The binder covers a surface of a bacterial PqqD family protein formed by several strands, a short helix and the loops beside them. Aliphatic and aromatic side chains make up much of this surface, with charged residues scattered among them. The binder is a nanobody, and residues are numbered sequentially along each chain, not by an antibody scheme. All structures here are modeled, so every effect on binding is a prediction rather than a measurement.

Target sequence: MKPETRLGPNTADVAAKVIDGEAIIMNLANGLYFSMDEVGSAVWEMVEAGFSLGEMSDRLQARYDADRETIAGDVNRIAQQLLDEGLVVETEADAPLNDGPGGDGGGGSYAAPTLNRYDDMADLLALDPPMPGLGALPE

Starting nanobody, the first lead: QVQLVESGGGLVQAGDSLRLSCAASGRSSYLLYMGWFRQAPGKERERVASIDLLEVLIDYADSVKGRFTISRDNAKRTLYLQMNTLKPEDTAVYYCAARSMSRPVYWGQGTQVTVSS

This is the structural model for those sequences.
């Protein structure tokens, strides 16, 4: 994707929340859950704010101790993964919707973001009760 | 790991209400799915109600729809079950269960609910 590309949440099919520095995202169309760690949660917040991929890379470089090329590659990778999972859509906007997440400090330790996918979390019938000694069940 | 502790059970008369609570403690702060299960003597454990972390997937067993309400307070890491219009057939041990991002399912020790006619 090009640095000027802007993505936004697929609000028709996605519910998301950032909890304790981690983005938790559900695709309502298929019931799949996803998570992203600290850097990935910042990317998600910048997606919500309508930043371009280039602007995201600039913001992350200002916040973390990694070189621009590494960050830009990771942003492009994670953005493509979000698009492939139907979590984001391309937008026609030419500017951000807001100032995005606060960029506090610089030189923080960088870890490449990952999109974690949880295929079986939407079905509570998959809960397996491993409690033979807690009920009236004999051994 | 995660420990789940139920409270709020007891002996009540048909038509009464009870509110069960399940407090989660320990390492994980986000439990993606939480639910209430019950087991009556001589019967298999059945799902009563479930709720996801984002509170968009909420489900009930047919036998409790309209009478029971599941909710969660993510700030307190607590799951609730409001049980209204209780019937003798609601008598059971009620278990709280939760599933995190990892495979292990956590279970509470259960709280007894007894509804006399």
């Amino acid at each position: 994707m090009k640095p000027e590309t802007r993505l936004g949440p697929n609000t028709a099919d996605v519910a998301a929340k950032v909890i304790d520095g981690e983005a938790i995202i559900m695709n309502l169309a298929n019931g799949l859950y996803f998570s992203m760690d600290e850097v990935g949660s910042a990317v998600w917040e910048m997606v919500e704010a309508g930043f371009s991929l280039g602007e995201m890379s600039d913001r992350l470089q200002a916040r973390y101790d990694a070189d621009r090329e590494t960050i830009a590659g990771d942003v492009n990778r994670i953005a493509q993964q979000l698009l492939d999972e139907g979590l984001v859509v391309e937008t026609e906007a030419d500017a951000p919707l807001n100032d995005g997440p606060g960029g506090d400090g610089g030189g923080g330790s960088y870890a490449a973001p990952t999109l974690n996918r949880y295929d079986d979390m939407a079905d509570l019938l998959a809960l397996d009760p491993p409690m033979p000694g807690l009920g009236a069940l004999p051994e | 790991q995660v420990q789940l502790v139920e409270s709020g059970g007891g002996l009540v008369q048909a038509g009464d209400s009870l509110r069960l609570s399940c407090a989660a403690s320990g390492r994980s702060s986000y439990l993606l799915y939480m639910g209430w299960f019950r087991q009556a003597p001589g019967k298999e454990r059945e799902r009563v109600a479930s709720i996801d972390l984002l509170e968009v997937l909420i489900d009930y067993a047919d036998s409790v729809k309209g009478r029971f309400t599941i909710s969660r307070d993510n700030a307190k890491r607590t799951l609730y079950l409001q049980m209204n219009t209780l019937k003798p057939e609601d008598t059971a041990v009620y278990y709280c269960a939760a599933r995190s991002m990892s495979r292990p399912v956590y279970w509470g020790q259960g709280t007894q609910v007894t509804v006399s006619s």

Mutated positions always belong to the binder. Both chains have a Tyr33, so watch whose is meant.

## Design 1: Positions 29, 33 and 57

Predicted binding under Ser29→Tyr + Tyr33→Glu + Leu57→Thr is impaired. In the current lead, the binder's Tyr33 hydrogen-bonds to the backbone of target Met121 and rests against Met121 and Leu124. Binder Leu57 touches target Met26, while Ser29 has no steady partner. Losing hydrophobic bulk at 33 and 57 may hurt, but the variant yields no reliable pose to check.

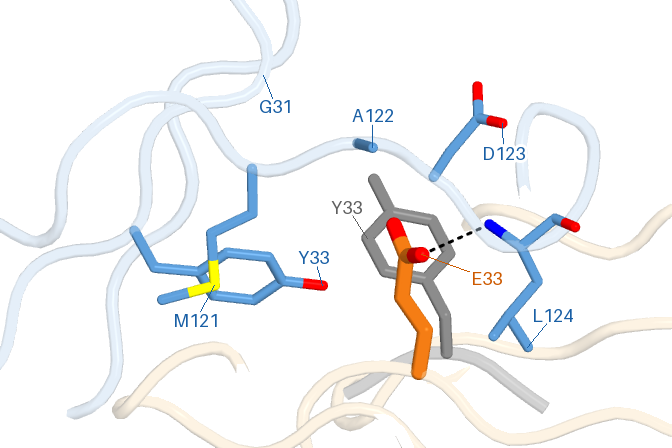
Tyr33→Glu near target Met121 and Leu124, with the old side chain gray, the new one orange and target residues blue. These views use one predicted model apiece and draw its polar contacts as dashes; the discussion ignores those that don't recur across predictions.

## Design 2: Positions 32, 53, 54 and 56

Relative to the current lead, Leu32→Phe + Leu53→Asp + Leu54→Thr + Val56→Ile seems to strongly disfavor complex formation in the model. The three leucines cover target Tyr33 and Met121 (from 32), Ile19 and Ile24 (from 53), and Ala15 and Tyr33 (from 54). Val56 only grazes the target. The new pose is uncertain, though burying aspartate between isoleucines would plausibly be costly.

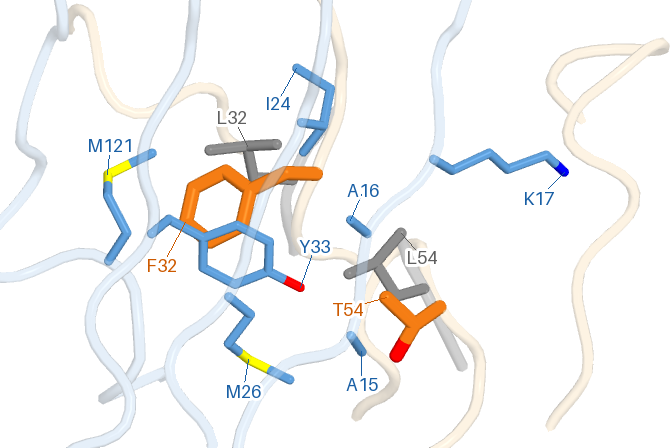
Leu32→Phe and Leu54→Thr laid onto the earlier pose, near target Ala15, Tyr33 and Met121.

## Design 3: Positions 29, 33 and 53

The Ser29→His + Tyr33→Thr + Leu53→Asp variant is predicted to bind much worse, and cannot be placed confidently. Threonine is probably too short to reach the backbone of target Met121, and aspartate again replaces a leucine facing target isoleucines. Either could be responsible.

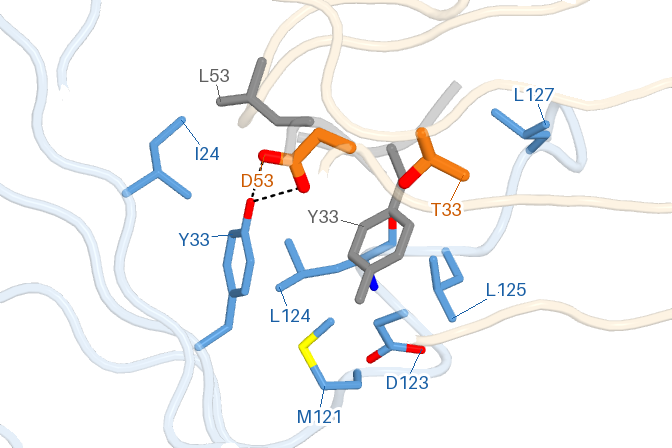
Tyr33→Thr and Leu53→Asp near target Ile24, Met121 and Leu124.

## Design 4: Positions 32, 101 and 105

Applied to the current lead, Leu32→Pro + Met101→Phe + Val105→Asp is computed to be roughly binding-neutral. The pose shifts, but proline keeps leucine's contacts with target Tyr33 and Met121. Phenylalanine retains target Tyr118 and adds Tyr33, while position 105 trades target Leu127 for Pro130. Binder Arg99 gains a salt bridge to target Asp123, and binder Phe37 loses Leu127. Gains and losses may cancel, and the lead stays unchanged.

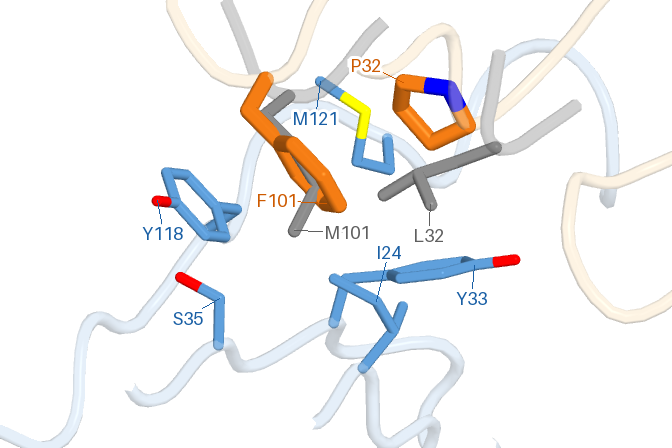
Met101→Phe and Leu32→Pro near target Tyr33, Tyr118 and Met121.

## Design 5: Positions 33, 52 and 99

The affinity predicted for Tyr33→Phe + Asp52→Gly + Arg99→Ile declines from the current lead. Each mutation removes a polar group in use: the hydroxyl of binder Tyr33, the carboxylate bonded to target Tyr33, and the charge paired with target Asp120. Such links may help orient the binder, but no dependable pose emerges and their effects cannot be separated.

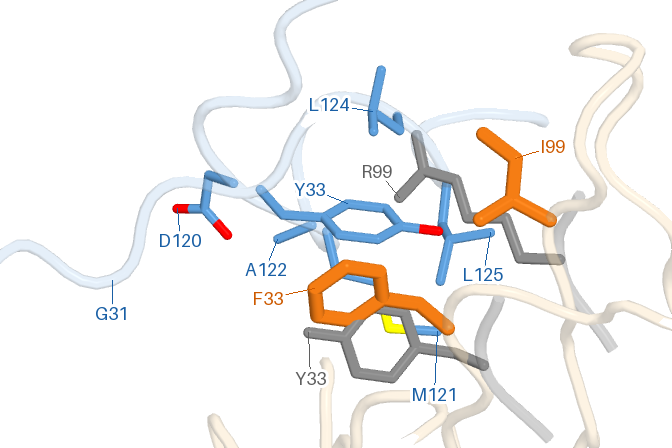
Tyr33→Phe and Arg99→Ile near target Asp120, Met121 and Leu124.

## Design 6: Position 53

The modeled complex suggests that Leu53→Ile tightens binding. Leucine touches target Ile19 and Ile24, whereas isoleucine touches only Ile19, so the contacts do not explain the gain. Branching nearer the backbone may suit CDR2 while keeping the site hydrophobic. This design becomes the current lead.

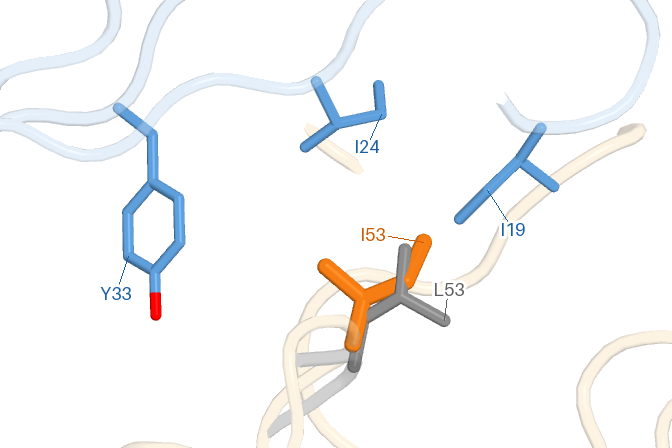
Leu53→Ile near target Ile19 and Ile24.

## Design 7: Positions 34, 54, 55 and 101

Predicted binding under Met34→Leu + Leu54→Ala + Glu55→Asp + Met101→Leu is severely impaired. In the current lead, binder Leu54 nestles among target Ala15, Ala16, Lys17, Ile24, Met26 and Tyr33, a space alanine would likely leave unfilled. Shortening Glu55 could strain its salt bridge to target Lys17, and changing Met101 could disturb contact with target Tyr118. With no trustworthy pose, these remain inferences.

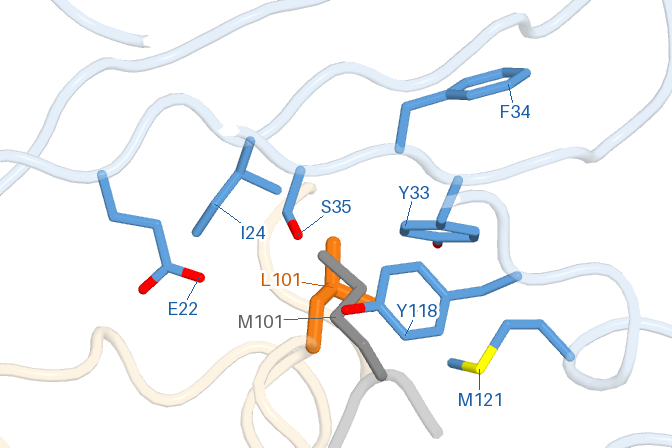
Met101→Leu near target Tyr33, Tyr118 and Met121.

## Design 8: Positions 32, 34 and 56

Compared with the current lead, Leu32→Asn + Met34→Phe + Val56→Thr is expected to strongly disfavor complex formation, and its pose is unresolved. Asparagine puts a polar amide where leucine meets target Tyr33 and Met121. Binder Val56 merely brushes target Ala15 and Leu28. Met34 has no steady target contact, so any harm there may arise within the nanobody's fold.

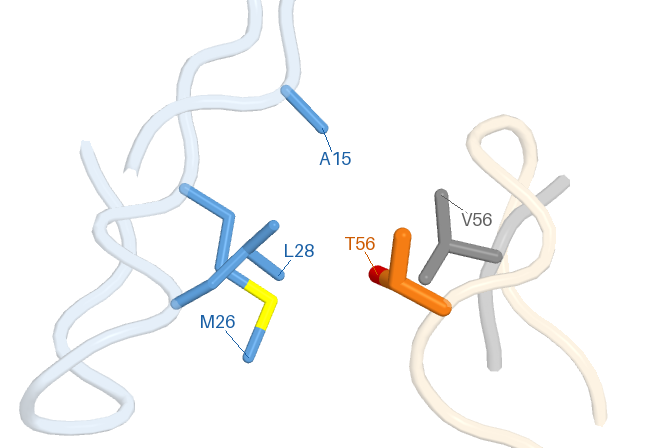
Val56→Thr near target Ala15, Met26 and Leu28.

## Design 9: Positions 28, 101 and 105

The Ser28→Ile + Met101→Phe + Val105→Thr variant is predicted to bind better. Isoleucine gives a previously idle position a hydrophobic contact with target Ile19. Phenylalanine keeps target Tyr118 and adds Met121, while threonine gives up valine's contact with target Leu127.

The pose also shifts. Binder Arg27 forms a salt bridge with target Glu22, Ile53 reaches target Ile24, and Asn74 meets target Ile19, while binder Tyr30 stops packing against Glu22. Broader hydrophobic coverage may explain the gain, and all three mutations enter the current lead.

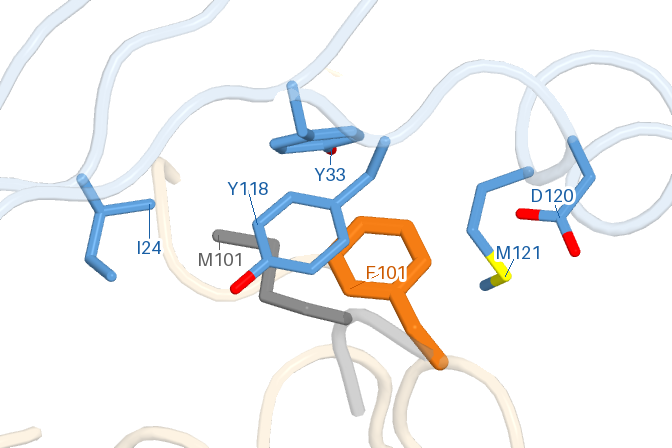
Met101→Phe near target Tyr118 and Met121.

## Design 10: Positions 32, 54 and 57

Applied to the current lead, Leu32→Ala + Leu54→Tyr + Leu57→Lys sharply disfavors predicted binding and leaves no credible pose. Alanine offers target Tyr33 less surface, tyrosine may overfill the space around Leu54, and lysine brings charge to where leucine meets target Met26 and Leu125. Position 54 has now been made smaller, more polar and larger in weaker designs, though never alone.

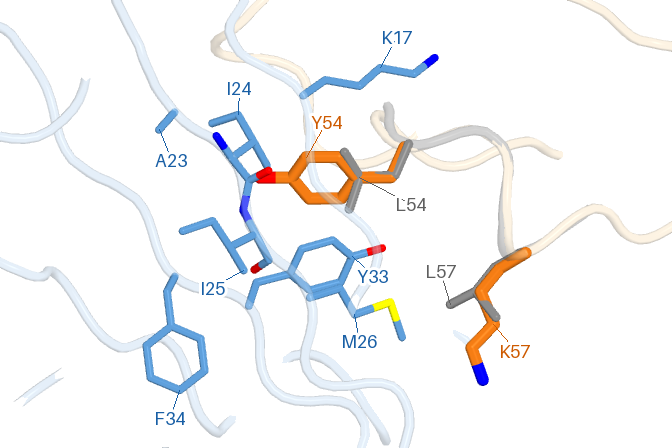
Leu54→Tyr and Leu57→Lys laid onto the earlier pose, near target Lys17, Ile24, Met26 and Tyr33.

## Design 11: Position 101

For Phe101→Leu, computed affinity falls below that of the current lead. The pose shifts, and leucine holds target Tyr118 but loses Met121. Because this mutation stands alone, it suggests that hydrophobicity is not enough here: the ring's reach and flat face probably matter. Phenylalanine stays.

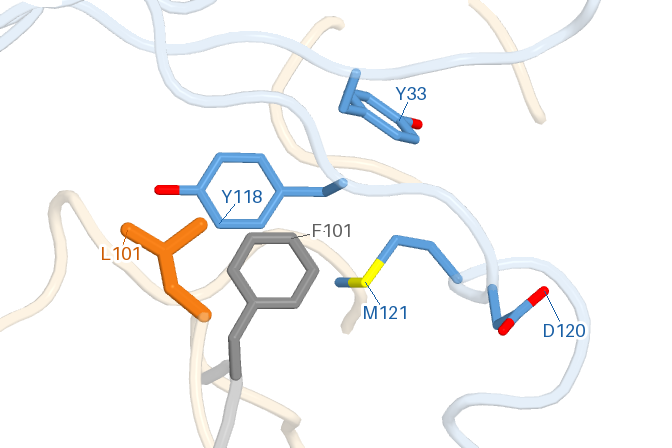
Phe101→Leu near target Tyr118 and Met121.

## Design 12: Position 57

The modeled complex suggests that Leu57→Ile leaves binding about the same. Isoleucine keeps target Met26 and loses Leu125, so that second contact appears dispensable. The current lead retains leucine.

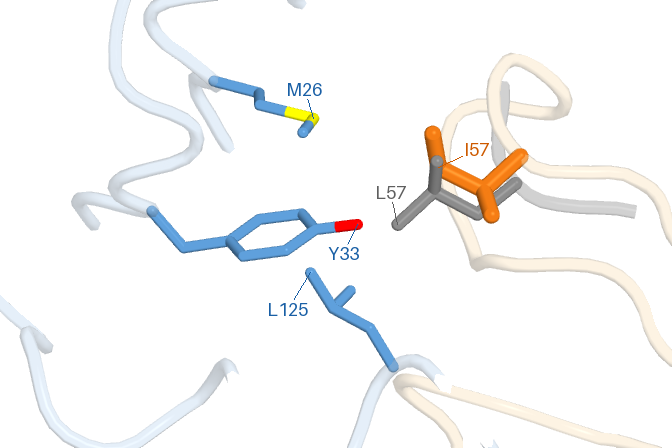
Leu57→Ile near target Met26 and Leu125.

## Design 13: Position 104

Predicted binding under Pro104→Asp is improved. Neither residue steadily touches the target, but contacts appear elsewhere: binder Ser29 with target Ile19, Leu54 with target Ile25, and Val56 with target Met26. Removing proline's backbone constraint may let CDR3 relax and the binder seat better, although the mechanism is not evident. Asp104 is carried forward.

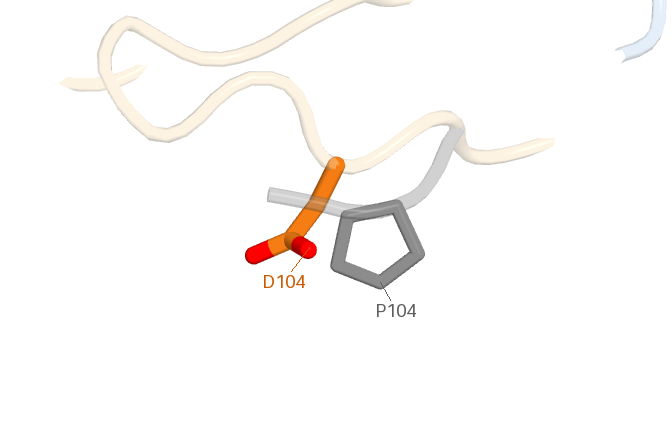
Pro104→Asp, with no target residue close enough to be drawn.

## Design 14: Position 30

Relative to the current lead, Tyr30→His seems to leave modeled complex formation essentially unaffected. Tyrosine no longer has a steady partner, and histidine only skims target Glu22, so little is apparently at stake. The lead is unchanged.

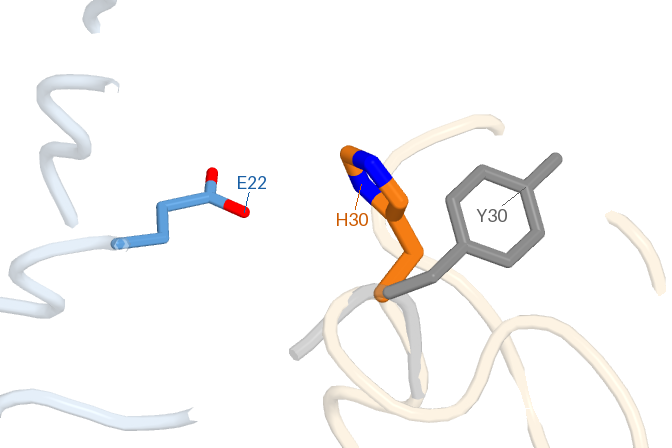
Tyr30→His near target Glu22.

## Design 15: Position 100

The Ser100→Trp variant is predicted to bind far worse. Serine makes no steady contact, and tryptophan gains only a glancing one with target Leu124. The pose shifts, separating binder Ser29 from target Ile19, Leu32 from target Met121, and Leu54 from target Ile25. The bulky ring probably distorts CDR3 or its surroundings, so a position without contacts is not necessarily free space.

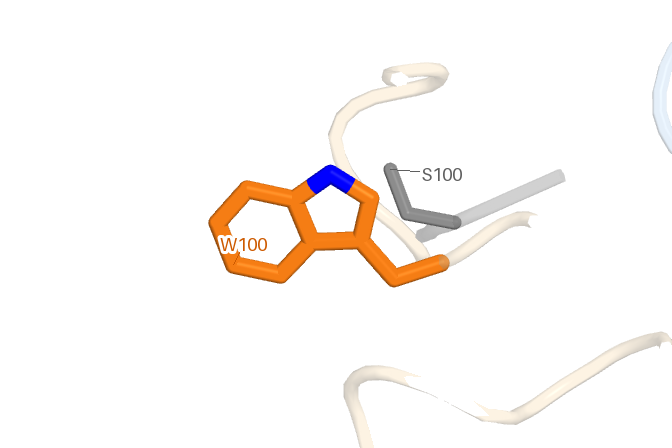
Ser100→Trp, with no target residue close enough to be drawn.

## Design 16: Positions 27, 29, 32 and 101

Applied to the current lead, Arg27→Thr + Ser29→Asn + Leu32→Asn + Phe101→Ile strongly disfavors computed binding. Target Glu22 loses its salt bridge from Arg27 and its hydrogen bond from Ser29. Asn32 hardly reaches target Tyr33 and Met121. Where phenylalanine spans target Ile24, Tyr33, Tyr118 and Met121, isoleucine keeps only Tyr118. Binder Val56 also leaves target Met26, and a new contact between binder Arg45 and target Leu137 apparently cannot compensate.

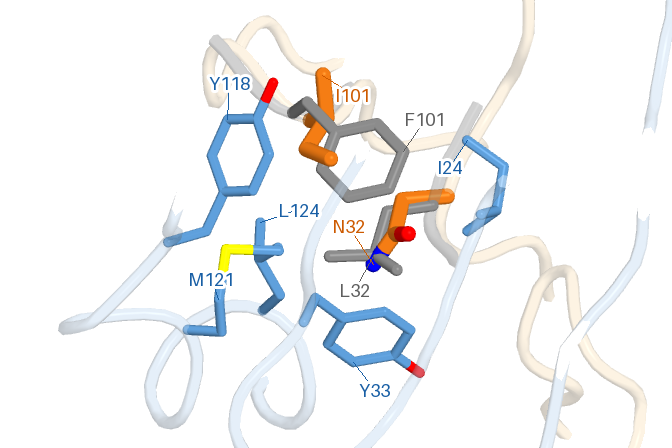
Phe101→Ile and Leu32→Asn near target Ile24, Tyr33, Tyr118 and Met121.

## Design 17: Positions 30, 32, 35 and 57

The affinity predicted for Tyr30→His + Leu32→Ile + Gly35→Leu + Leu57→Ile improves on the current lead. Ile32 preserves contact with target Tyr33 and Met121, Ile57 keeps target Met26, and His30 lightly touches target Glu22 and Tyr118. Position 35 has no steady contact before or after. The clearest change is at framework Arg47 of the binder, which gains a hydrogen bond to the backbone of target Leu127 and a salt bridge to Asp128.

The mutations at 30 and 57 are each about neutral alone, which points to Ile32, Leu35 or the combination. All four join the lead.

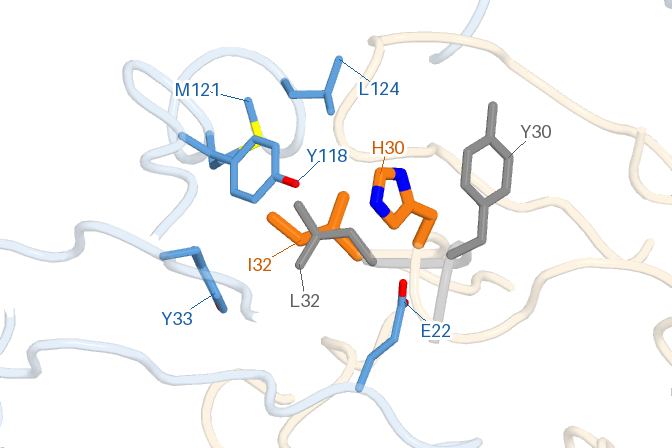
Leu32→Ile and Tyr30→His near target Glu22, Tyr33, Tyr118 and Met121.

## Design 18: Positions 33, 52, 53 and 105

The model suggests that Tyr33→Trp + Asp52→Ser + Ile53→Arg + Thr105→Leu greatly loosens binding, with no convincing pose. The mutations put at risk the hydrogen bonds to target Met121 and Tyr33, as well as threonine's fit against target Pro129 and Pro130. Arginine also brings charge to target Ile19 and Ile24. Any of these could contribute, and the current lead stands.

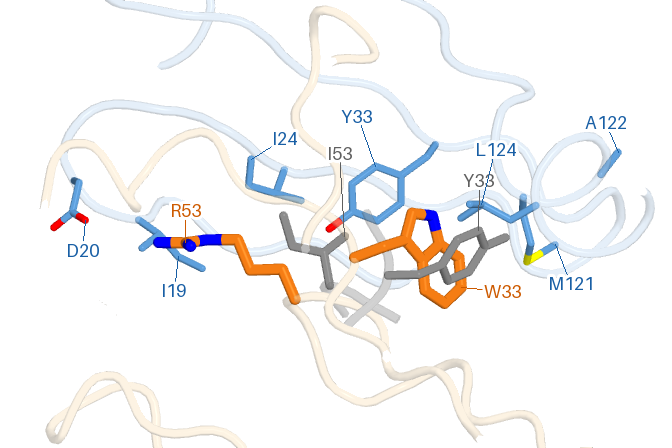
Tyr33→Trp and Ile53→Arg near target Ile19, Ile24, Met121 and Leu124.

## What the target wants

Design 17 is the best overall, with a confidently modeled interface and far better predicted binding than the start. It carries Ser28→Ile + Tyr30→His + Leu32→Ile + Gly35→Leu + Leu53→Ile + Leu57→Ile + Met101→Phe + Pro104→Asp + Val105→Thr.

Final sequence: QVQLVESGGGLVQAGDSLRLSCAASGRISHLIYMLWFRQAPGKERERVASIDILEVIIDYADSVKGRFTISRDNAKRTLYLQMNTLKPEDTAVYYCAARSFSRDTYWGQGTQVTVSS

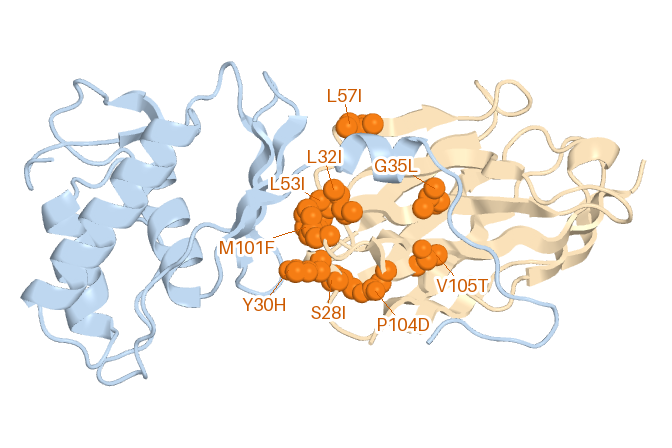
The final complex, with the target pale blue, the binder pale orange and side chains that differ from the start as orange spheres.

The predictions favor medium-sized aliphatic side chains over the target's strands: binder Ile28 and Ile53 at target Ile19, Leu54 between target Ala15, Ile24 and Met26, and leucine or isoleucine at 57 against Met26. Beside them, binder Ile32 covers target Tyr33 and Met121, and position 101 prefers an aromatic ring to leucine against target Tyr118.

They also favor keeping the polar links, though none is tested alone. Binder Tyr33 bonds to the backbone of target Met121, and binder Asp52 to target Tyr33. Binder Arg27, Arg47, Glu55 and Arg77 pair with target Glu22, Asp128, Lys17 and Asp20, respectively. Framework Phe37, Arg45 and Trp107 extend the interface along the target loop from Asp128 to Pro132. Away from direct contact, aspartate is preferred to proline at binder position 104.

The clearest things to avoid are tryptophan at binder position 100 and leucine at 101. On the weaker evidence of combined mutations, the predictions also discourage replacing binder Tyr33, resizing Leu54, and putting polar or charged side chains at 32, 53 or 57.